# Designing a minibinder against CutA

The target is the divalent-cation tolerance protein CutA from Burkholderiales.

Target sequence: MDDDVLLVMTNVPNLTVAKTVSRYLVGQGMAACVNIQPGVKSYYRWEGVIRQANETTLLVKTTRERYADVEAAIKALSPYDLPEIVALPVEQGLPAYLEWVRAETRAVTVIQTKK

Starting binder sequence: RREQERLERELAAANERFEALRERFRRSGGRFASPEDKREARRLLAEFKRLYDAFGGPDVDELFADANLDDDRDLFDSAWAMAVLAVLMMLANQ

Modelled complex:
């Protein structure tokens, strides 16, 4: 369903980027809520080398309808060359909360006066 | 209109300077390659903020409240965030 609720996860390097992404996503109606979780230690292999990073995780509550917009916004706002972006379908949740997420992310139709 | 076109040219020029800085920053492993590059990052952050404000951007001071601008990564990421915000505000004005 296009209005299925998704949890989108991404990492950014610090609170400034995290707040910038979060404010943009919520302000544009692309996410109902973004949780910012600082203090994440990441280990990963990149170009044959094990690397470490201090990161901030974003938990983005959105819908399938808006995922492409969320992905594009994160790609534009993240300073990473390959930002980590994954989406998980929300299998169950409090119905009123899920409906709130759908309502806050529903695409707005611009009503134009016809002449 | 002349003012809008001038601001757009200034933003394009600032973005070219920042792309060059970004490439050097990346090649240096997430640090500024020289004190001159760090000074350039500070100039670009201020220039992007000025352009953002000139395009009518709402206040963004809270976004940067936790940044440590003496830290290379924080300064670079702040300039990056401001650059993208300035572009988005320019596009909203078109």
């Amino acid at each position: 369903m296009d209005d299925d609720v998704l949890l989108v996860m991404t990492n950014v390097p610090n609170l400034t980027v995290a707040k910038t992404v979060s404010r943009y996503l919520v302000g544009q109606g692309m996410a109902a809520c973004v949780n910012i979780q600082p203090g994440v230690k990441s280990y990963y292999r990149w170009e044959g080398v094990i690397r470490q990073a201090n990161e901030t995780t974003l938990l983005v509550k959105t819908t399938r309808e808006r995922y492409a917009d969320v992905e594009a916004a994160i790609k534009a706002l993240s300073p990473y060359d390959l930002p980590e972006i994954v989406a998980l379908p929300v299998e169950q949740g409090l119905p009123a909360y899920l409906e709130w997420v759908r309502a806050e992310t529903r695409a707005v139709t611009v009503i134009q006066t016809k002449k | 209109r002349r003012e809008q076109e001038r601001l757009e040219r200034e933003l394009a020029a600032a973005n070219e300077r920042f792309e060059a800085l970004r490439e050097r920053f990346r090649r240096s492993g997430g640090r500024f390659a020289s004190p001159e590059d760090k000074r350039e990052a500070r100039r670009l952050l201020a220039e992007f903020k000025r352009l953002y404000d000139a395009f009518g951007g709402p206040d963004v001071d809270e976004l940067f409240a936790d940044a440590n601008l003496d830290d290379d990564r924080d300064l670079f990421d702040s300039a990056w965030a401001m650059a993208v915000l300035a572009v988005l505000m320019m596009l909203a004005n078109q």

Every structure and outcome here is computed rather than measured, so any verdict on binding is a prediction.

## Helix 3 and its surroundings

What happens when the binder's helix 3 takes two larger side chains, Asp77 to Tyr and Ala81 to Leu? The calculation strongly favors this variant. Asp77 lay against target Pro13 and Val17 and hydrogen-bonded to Asn14, whereas tyrosine rests against target Pro13 and Pro79. Ala81 reached only target Thr20, but leucine also covers Thr16 and Val17. Burying more nonpolar surface plausibly outweighs the lost hydrogen bonds, including one from the backbone of binder Leu63 to target Thr16, though neither change can be credited alone. The variant becomes the incumbent, the best design so far and the basis for further changes.

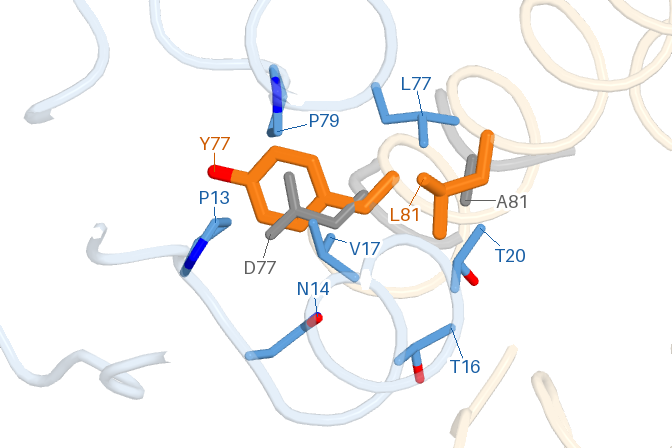
Asp77 to Tyr and Ala81 to Leu near target Pro13, Thr16, Val17, Thr20 and Pro79, with old side chains gray, new ones orange and target residues blue. Throughout, dashed lines are the polar contacts of just the one model drawn; only those that persist from model to model count as bonds in the text.

How does the binder respond to Glu62 to Pro in its loop, with Val84 to Ala in helix 3? The pair is expected to hurt badly. Glu62 held target Lys19 through a salt bridge and a backbone hydrogen bond, while proline makes neither and only grazes target Arg23. Alanine keeps valine's contact with target Leu77 but loses Ala76. Either loss could matter, and the incumbent stays.

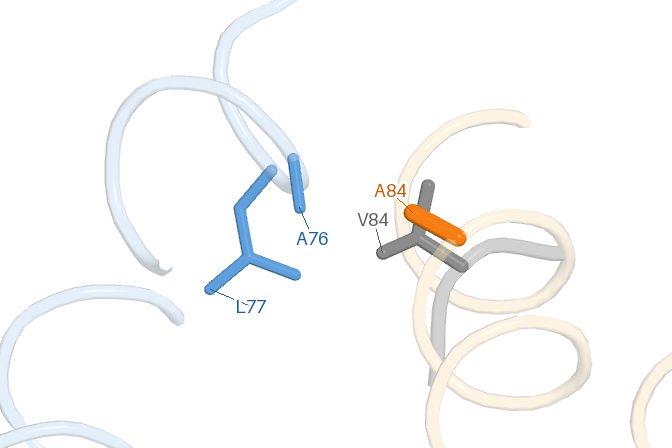
Val84 to Ala beside target Ala76 and Leu77.

What about Leu85 to Tyr and Asn93 to Pro, both in helix 3? These are strongly disfavored by the calculation. Tyrosine keeps leucine's contact with target Thr20 and adds Leu77, while position 93 has no lasting contact either way. New contacts appear elsewhere, but binder Asp59 loses its backbone hydrogen bond to target Arg23, and binder Val84 leaves target Ala76. The ring may shift the fit, or proline may disturb the helix end.

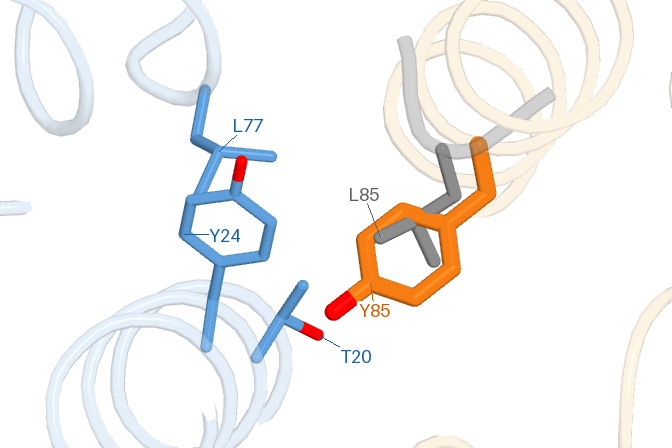
Leu85 to Tyr among target Thr20, Tyr24 and Leu77.

## The loop beside target Lys19

What does reversing a loop charge, Asp66 to Lys, do? It is expected to hurt. Aspartate lay against target Leu15 and formed a salt bridge with Lys19, but the new lysine finds no stable partner. Since this is the only change, it suggests that negative charge suits a position facing the target's positive Lys19.

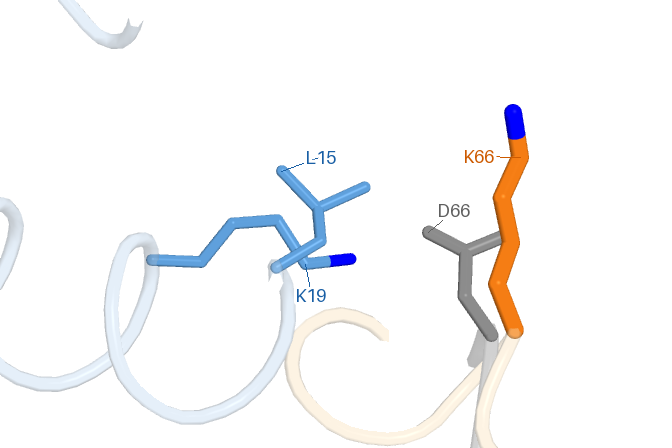
Asp66 to Lys near target Leu15 and Lys19.

How do two conservative loop changes, Glu62 to Asp and Leu63 to Ile, compare? The calculation disfavors them heavily. The shorter acid retains the backbone hydrogen bond to target Lys19 but moves its salt bridge from Lys19 to Arg23. Isoleucine meets target Lys19, Thr20 and Arg23 just as leucine did. The contacts hardly explain so large a drop, though side-chain reach and branching may matter here.

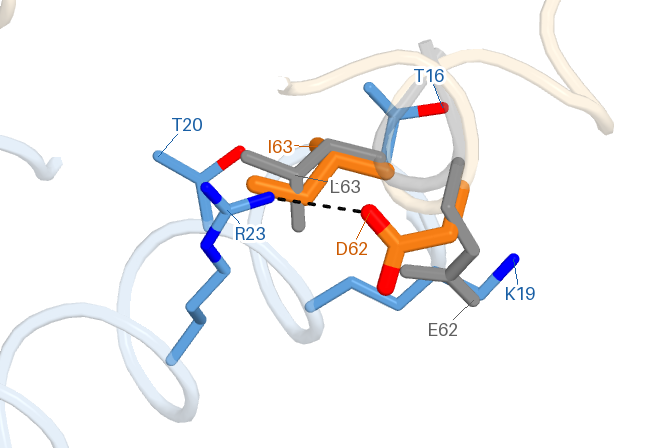
Glu62 to Asp and Leu63 to Ile beside target Thr16, Lys19, Thr20 and Arg23.

## Along helix 3 and the adjoining loop

Does Ala92 to Gln, near the end of helix 3, make a difference? It is expected to help, and Gln92 joins the incumbent. Alanine had no lasting contact, while the longer, polar glutamine just brushes target Gln28. So light a touch does not fully explain the gain.

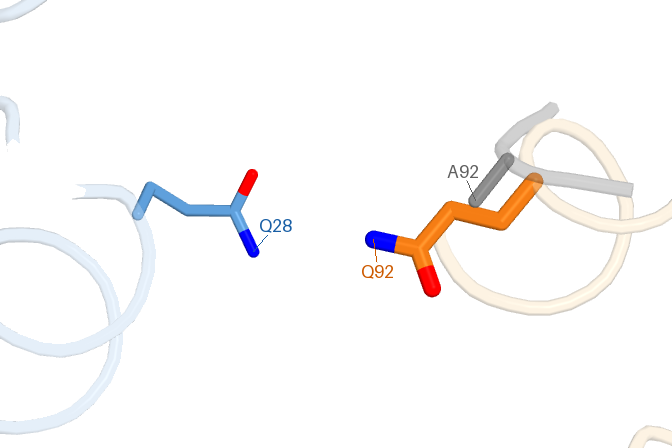
Ala92 to Gln near target Gln28.

What follows from Tyr77 to Trp, Trp80 to Val and Leu88 to Tyr, all in helix 3? This variant is strongly disfavored, and the model cannot place it reliably on the target. In the incumbent, Tyr77 meets target Pro13 and Pro79, and Leu88 meets target Tyr24. Trp80 lies against target Ser78 and Pro79 and hydrogen-bonds to the backbone of Leu77. Valine's side chain cannot make that bond, but blame cannot be assigned to any one change.

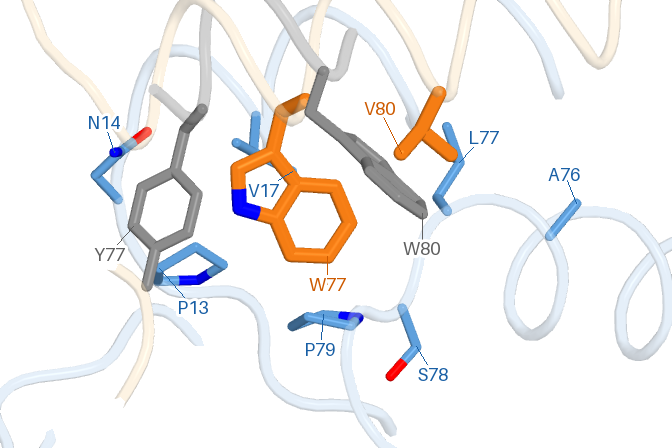
Tyr77 to Trp and Trp80 to Val near target Pro13, Val17, Leu77, Ser78 and Pro79.

What is the effect of Ala67 to Lys in the loop? It is expected to hurt greatly, and no trustworthy complex emerges. Alanine only skimmed target Thr16, so lost contact is an unlikely explanation. A long, charged side chain may be hard to accommodate there, or may unsettle the loop.

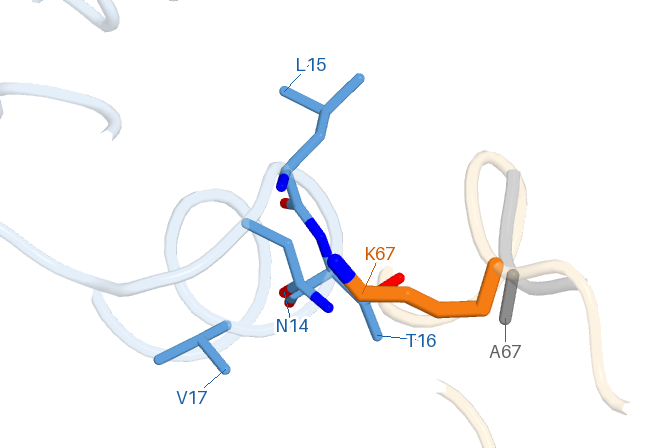
Ala67 to Lys, with the variant laid onto the earlier design's pose, near target Asn14, Leu15, Thr16 and Val17.

How does Ala65 to Leu in the loop fare alongside Leu81 to Gln and Leu85 to Met in helix 3? The calculation comes down firmly against the combination. Position 65 still grazes target Lys19, and position 85 still meets target Thr20. Gln81 gains a hydrogen bond to target Thr20 but loses Thr16. Meanwhile, binder Trp80 lets go of the target's Leu77 backbone and Ser78, and binder Val84 leaves target Ala76. The new bond seems poor compensation for a looser helix.

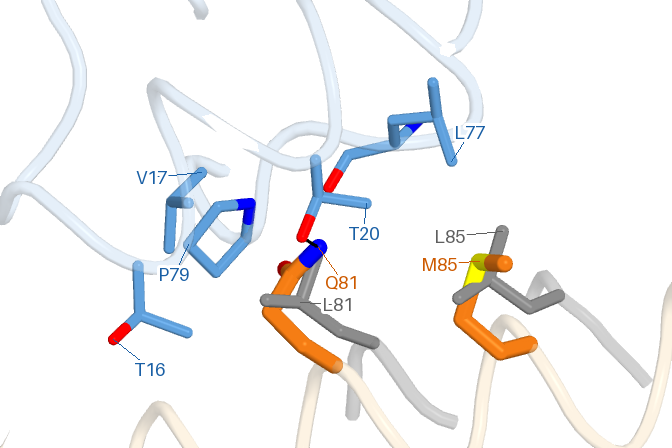
Leu81 to Gln and Leu85 to Met near target Thr16, Val17, Thr20 and Leu77.

What comes of Ser78 to Ala, Trp80 to His and Met82 to Leu in helix 3? The calculation favors them, and all three pass into the incumbent. Like tryptophan, histidine lies against target Ser78 and Pro79, but it hydrogen-bonds to the backbone of target Ser78 as well as Leu77. Position 78 gives up a faint touch on target Thr16, and position 82 stays clear of the target. A compact polar ring may suit this exposed backbone, although alanine's preference for helices could also contribute.

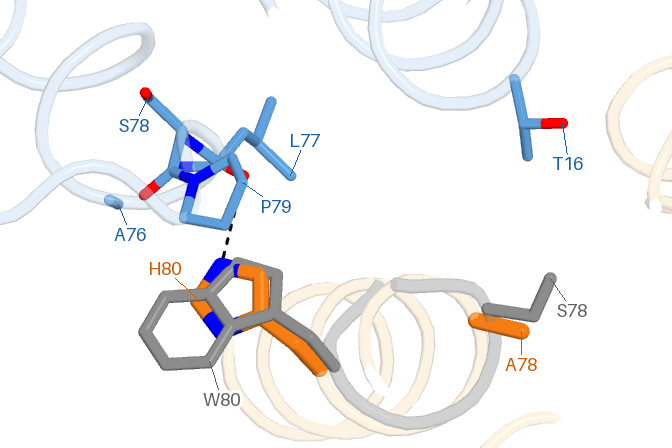
Trp80 to His and Ser78 to Ala near target Thr16, Leu77, Ser78 and Pro79.

## Contacts around target Lys19, Tyr24 and Ala76

What happens with Glu62 to Tyr in the loop, by itself? It is expected to hurt severely, leaving the binder without a dependable placement. Glu62 supplied a salt bridge and a backbone hydrogen bond to target Lys19. Tyrosine is bulky and uncharged, so the result suggests that glutamate's charge, shape or both help seat the loop.

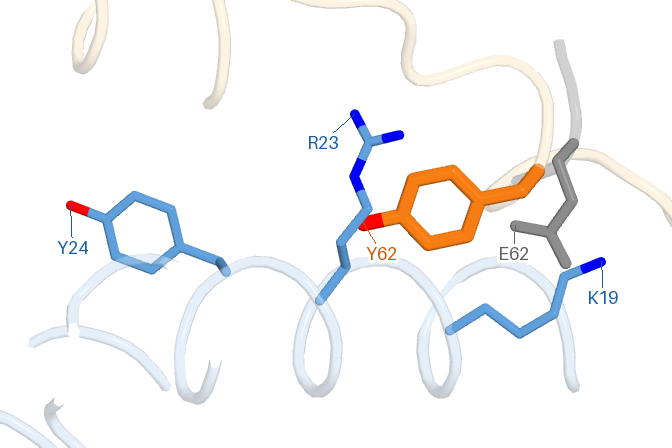
Glu62 to Tyr, with the variant laid onto the earlier design's pose, near target Lys19, Arg23 and Tyr24.

And Leu88 to Trp in helix 3? This change is disfavored by the calculation. Leucine met target Tyr24, and tryptophan extends to target Ala76 and Leu77 too. Binder His80 gains a hydrogen bond to the backbone of target Ala76 but no longer nestles against Ser78. The large ring may nudge the helix, so touching more of the target need not mean a better fit.

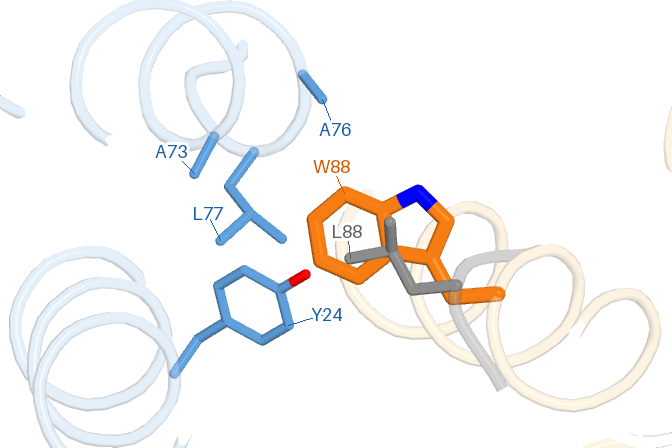
Leu88 to Trp among target Tyr24, Ala73, Ala76 and Leu77.

How do Leu63 to Trp and Phe64 to Leu in the loop perform with Gln92 to Ser in helix 3? Together they are expected to do substantial harm. Leu63 lay across target Lys19, Thr20 and Arg23, whereas tryptophan meets Thr16 instead. Position 64 loses target Thr16, and position 92 loses target Gln28. Binder Glu62, though unchanged, loses its salt bridge and hydrogen bond to target Lys19, which suggests the loop has been displaced.

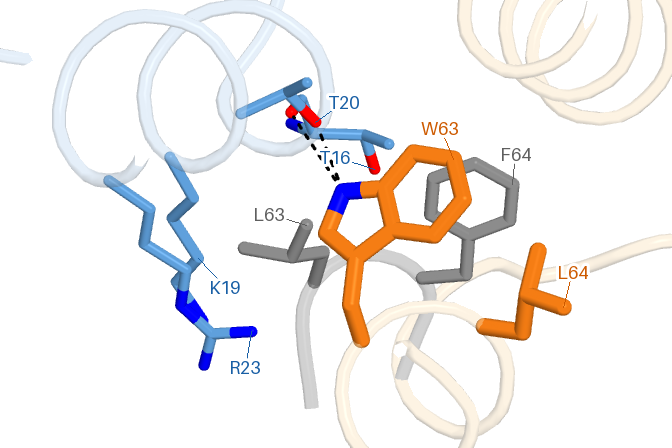
Leu63 to Trp and Phe64 to Leu near target Thr16, Lys19, Thr20 and Arg23.

What about Leu81 to Ile and Val84 to Ile in helix 3? The calculation disfavors the pair. In this incumbent, Leu81 spans target Thr16, Val17, Thr20 and Leu77, but isoleucine keeps only Val17 and Thr20. Ile84 loses target Ala76, and binder His80 parts from target Ser78, although the loop gains polar contacts. All these side chains are hydrophobic, so shape probably makes the difference.

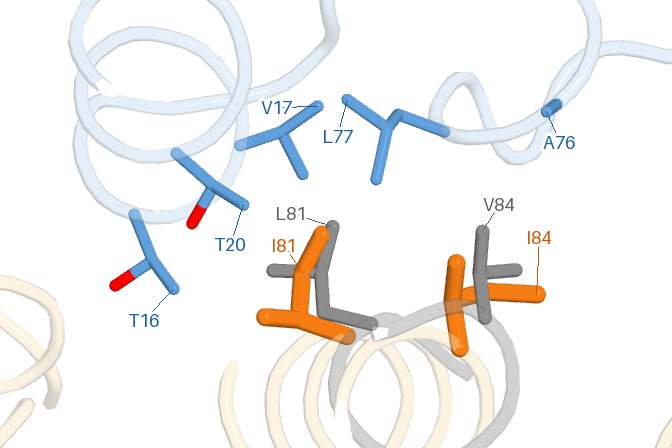
Leu81 to Ile and Val84 to Ile near target Thr16, Val17, Thr20, Ala76 and Leu77.

Does Val84 to Thr in helix 3 shift the prediction? The calculation is essentially indifferent, so valine stays. Threonine has nearly the same shape and keeps the contacts with target Ala76 and Leu77. Both it and binder His80 gain a hydrogen bond to the backbone of target Ala76. Those bonds may merely repay the cost of burying a hydroxyl group.

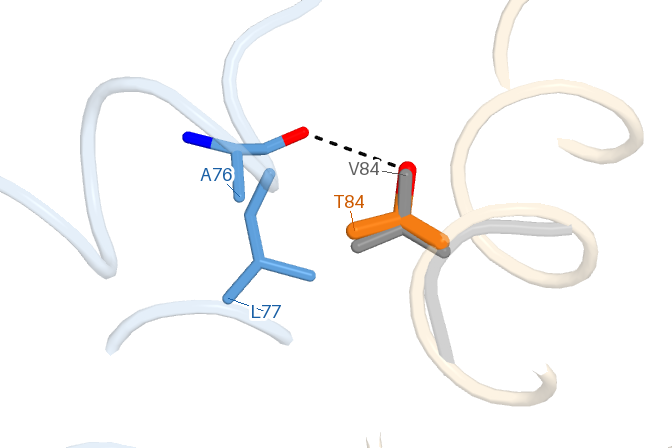
Val84 to Thr beside target Ala76 and Leu77.

## The loop and helix 3 together

What results from Leu63 to Ala in the loop, with Tyr77 to Asp and Leu81 to Gln in helix 3? The set is strongly disfavored. Alanine keeps target Lys19 but loses Thr20 and Arg23. Aspartate regains the hydrogen bond to target Asn14 but loses Pro13. Glutamine hydrogen-bonds to target Thr20 and the Leu77 backbone but leaves Thr16. Binder His80 also loses its hydrogen bonds to the target backbone. The new polar contacts apparently cannot replace what is lost.

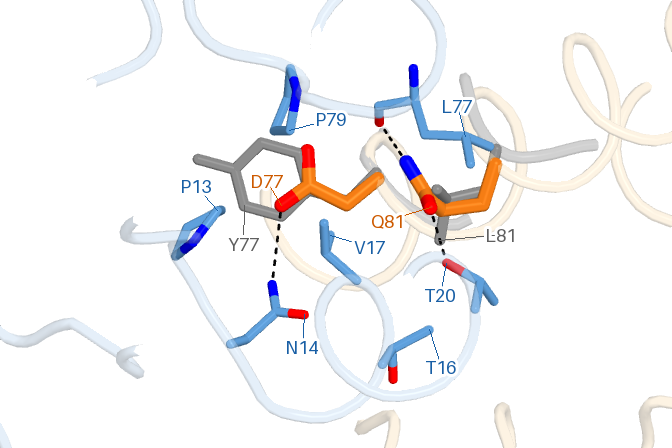
Leu81 to Gln and Tyr77 to Asp near target Pro13, Asn14, Thr16, Thr20, Leu77 and Pro79.

How do Val60 to Ile and Glu62 to Lys in the loop combine with Tyr77 to Arg in helix 3? They are expected to hurt badly, and the binder's position becomes uncertain. Val60 only brushed target Arg23. Lys62 would face its own charge in target Lys19, and Arg77 replaces the ring that lay against target Pro13 and Pro79. Either is a plausible cause.

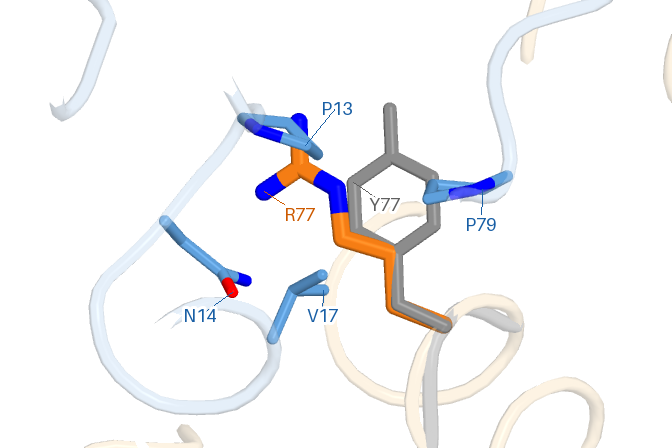
Tyr77 to Arg, with the variant laid onto the earlier design's pose, near target Pro13, Asn14, Val17 and Pro79.

What if Glu62 to Tyr in the loop comes with His80 to Phe and Asn93 to Glu in helix 3? The calculation disfavors this by a wide margin. Tyr62 keeps the backbone hydrogen bond to target Lys19 and leans on Arg23, but the salt bridge is gone. Phenylalanine covers target Leu77, Ser78 and Pro79 without histidine's hydrogen bonds, and position 93 remains out of contact. Since Tyr62 alone was strongly disfavored, the effect of Phe80 is unclear.

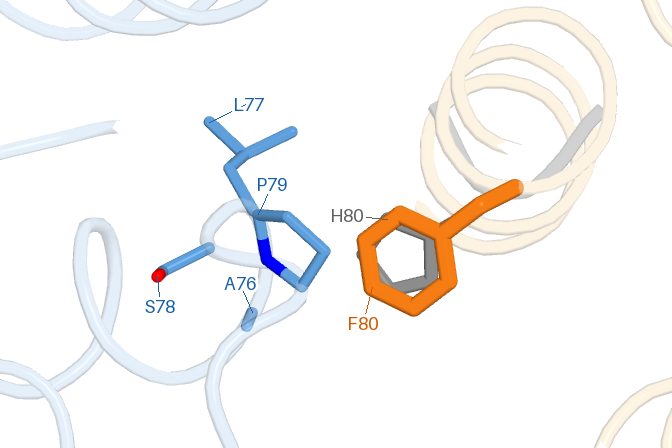
His80 to Phe beside target Ala76, Leu77, Ser78 and Pro79.

Where do Glu62 to Asp and Ala67 to Tyr in the loop lead, with Leu88 to Gly in helix 3? A large penalty is predicted, with no credible docked arrangement. The changes shorten the acid that paired with target Lys19, add bulk beside target Thr16 and remove the side chain that met target Tyr24. Glycine may also weaken the helix, but the effects cannot be separated.

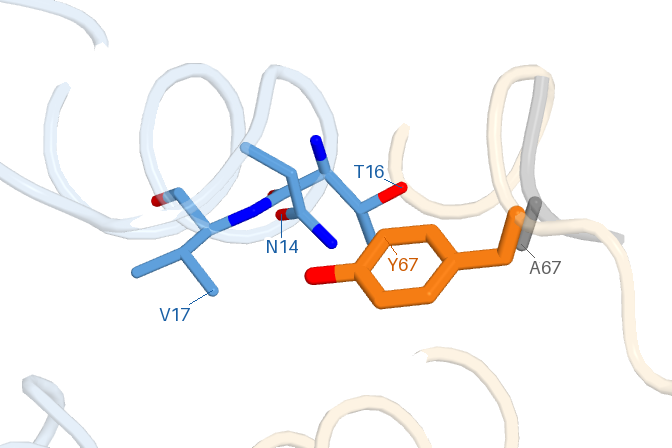
Ala67 to Tyr, with the variant laid onto the earlier design's pose, near target Asn14, Thr16 and Val17.

## The whole interface

The best design overall carries Asp77 to Tyr, Ser78 to Ala, Trp80 to His, Ala81 to Leu, Met82 to Leu and Ala92 to Gln. The calculation strongly favors it over the start and is confident in its interface.

Final binder sequence: RREQERLERELAAANERFEALRERFRRSGGRFASPEDKREARRLLAEFKRLYDAFGGPDVDELFADANLDDDRDLFYAAHLLAVLAVLMMLQNQ

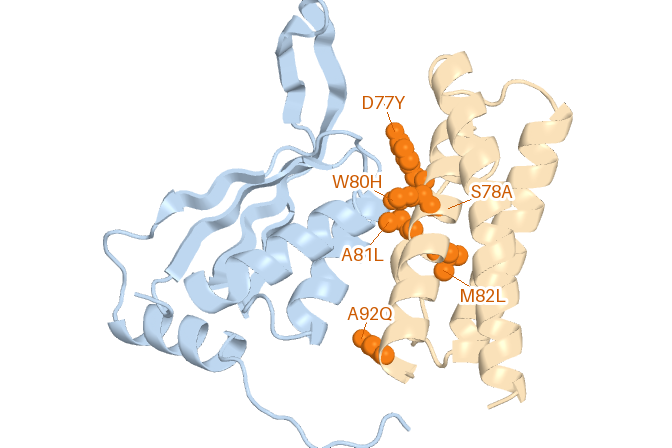
The final complex, with the target pale blue, the binder pale orange and side chains that differ from the start as orange spheres.

In the binder's loop, the predictions favor Glu62 and Asp66 paired with target Lys19, and Leu63 lying across target Lys19, Thr20 and Arg23. Every variant that replaced one of these was disfavored. Binder Phe64 on target Thr16, the Asp59 backbone bond to target Arg23, and a salt bridge from binder Arg26 in helix 1 to target Asp81 add support.

Along helix 3, the predictions favor well-fitted, mostly nonpolar side chains: Tyr77 against target Pro13 and Pro79, Leu81 and Leu85 over target Thr20 and Leu77, and Leu88 against target Tyr24. Position 84 takes valine or the similarly shaped threonine beside target Ala76. Polar groups appear to suit position 80, where histidine bonds to the target backbone, and position 92, where glutamine approaches target Gln28.

The predictions argue against lysine at binder position 66 or 67, tyrosine at 62 and tryptophan at 88. With less certainty, because other changes came along, they also discourage shortening Glu62, reshaping Leu63 and trading the nonpolar contacts at 77 and 81 for hydrogen bonds.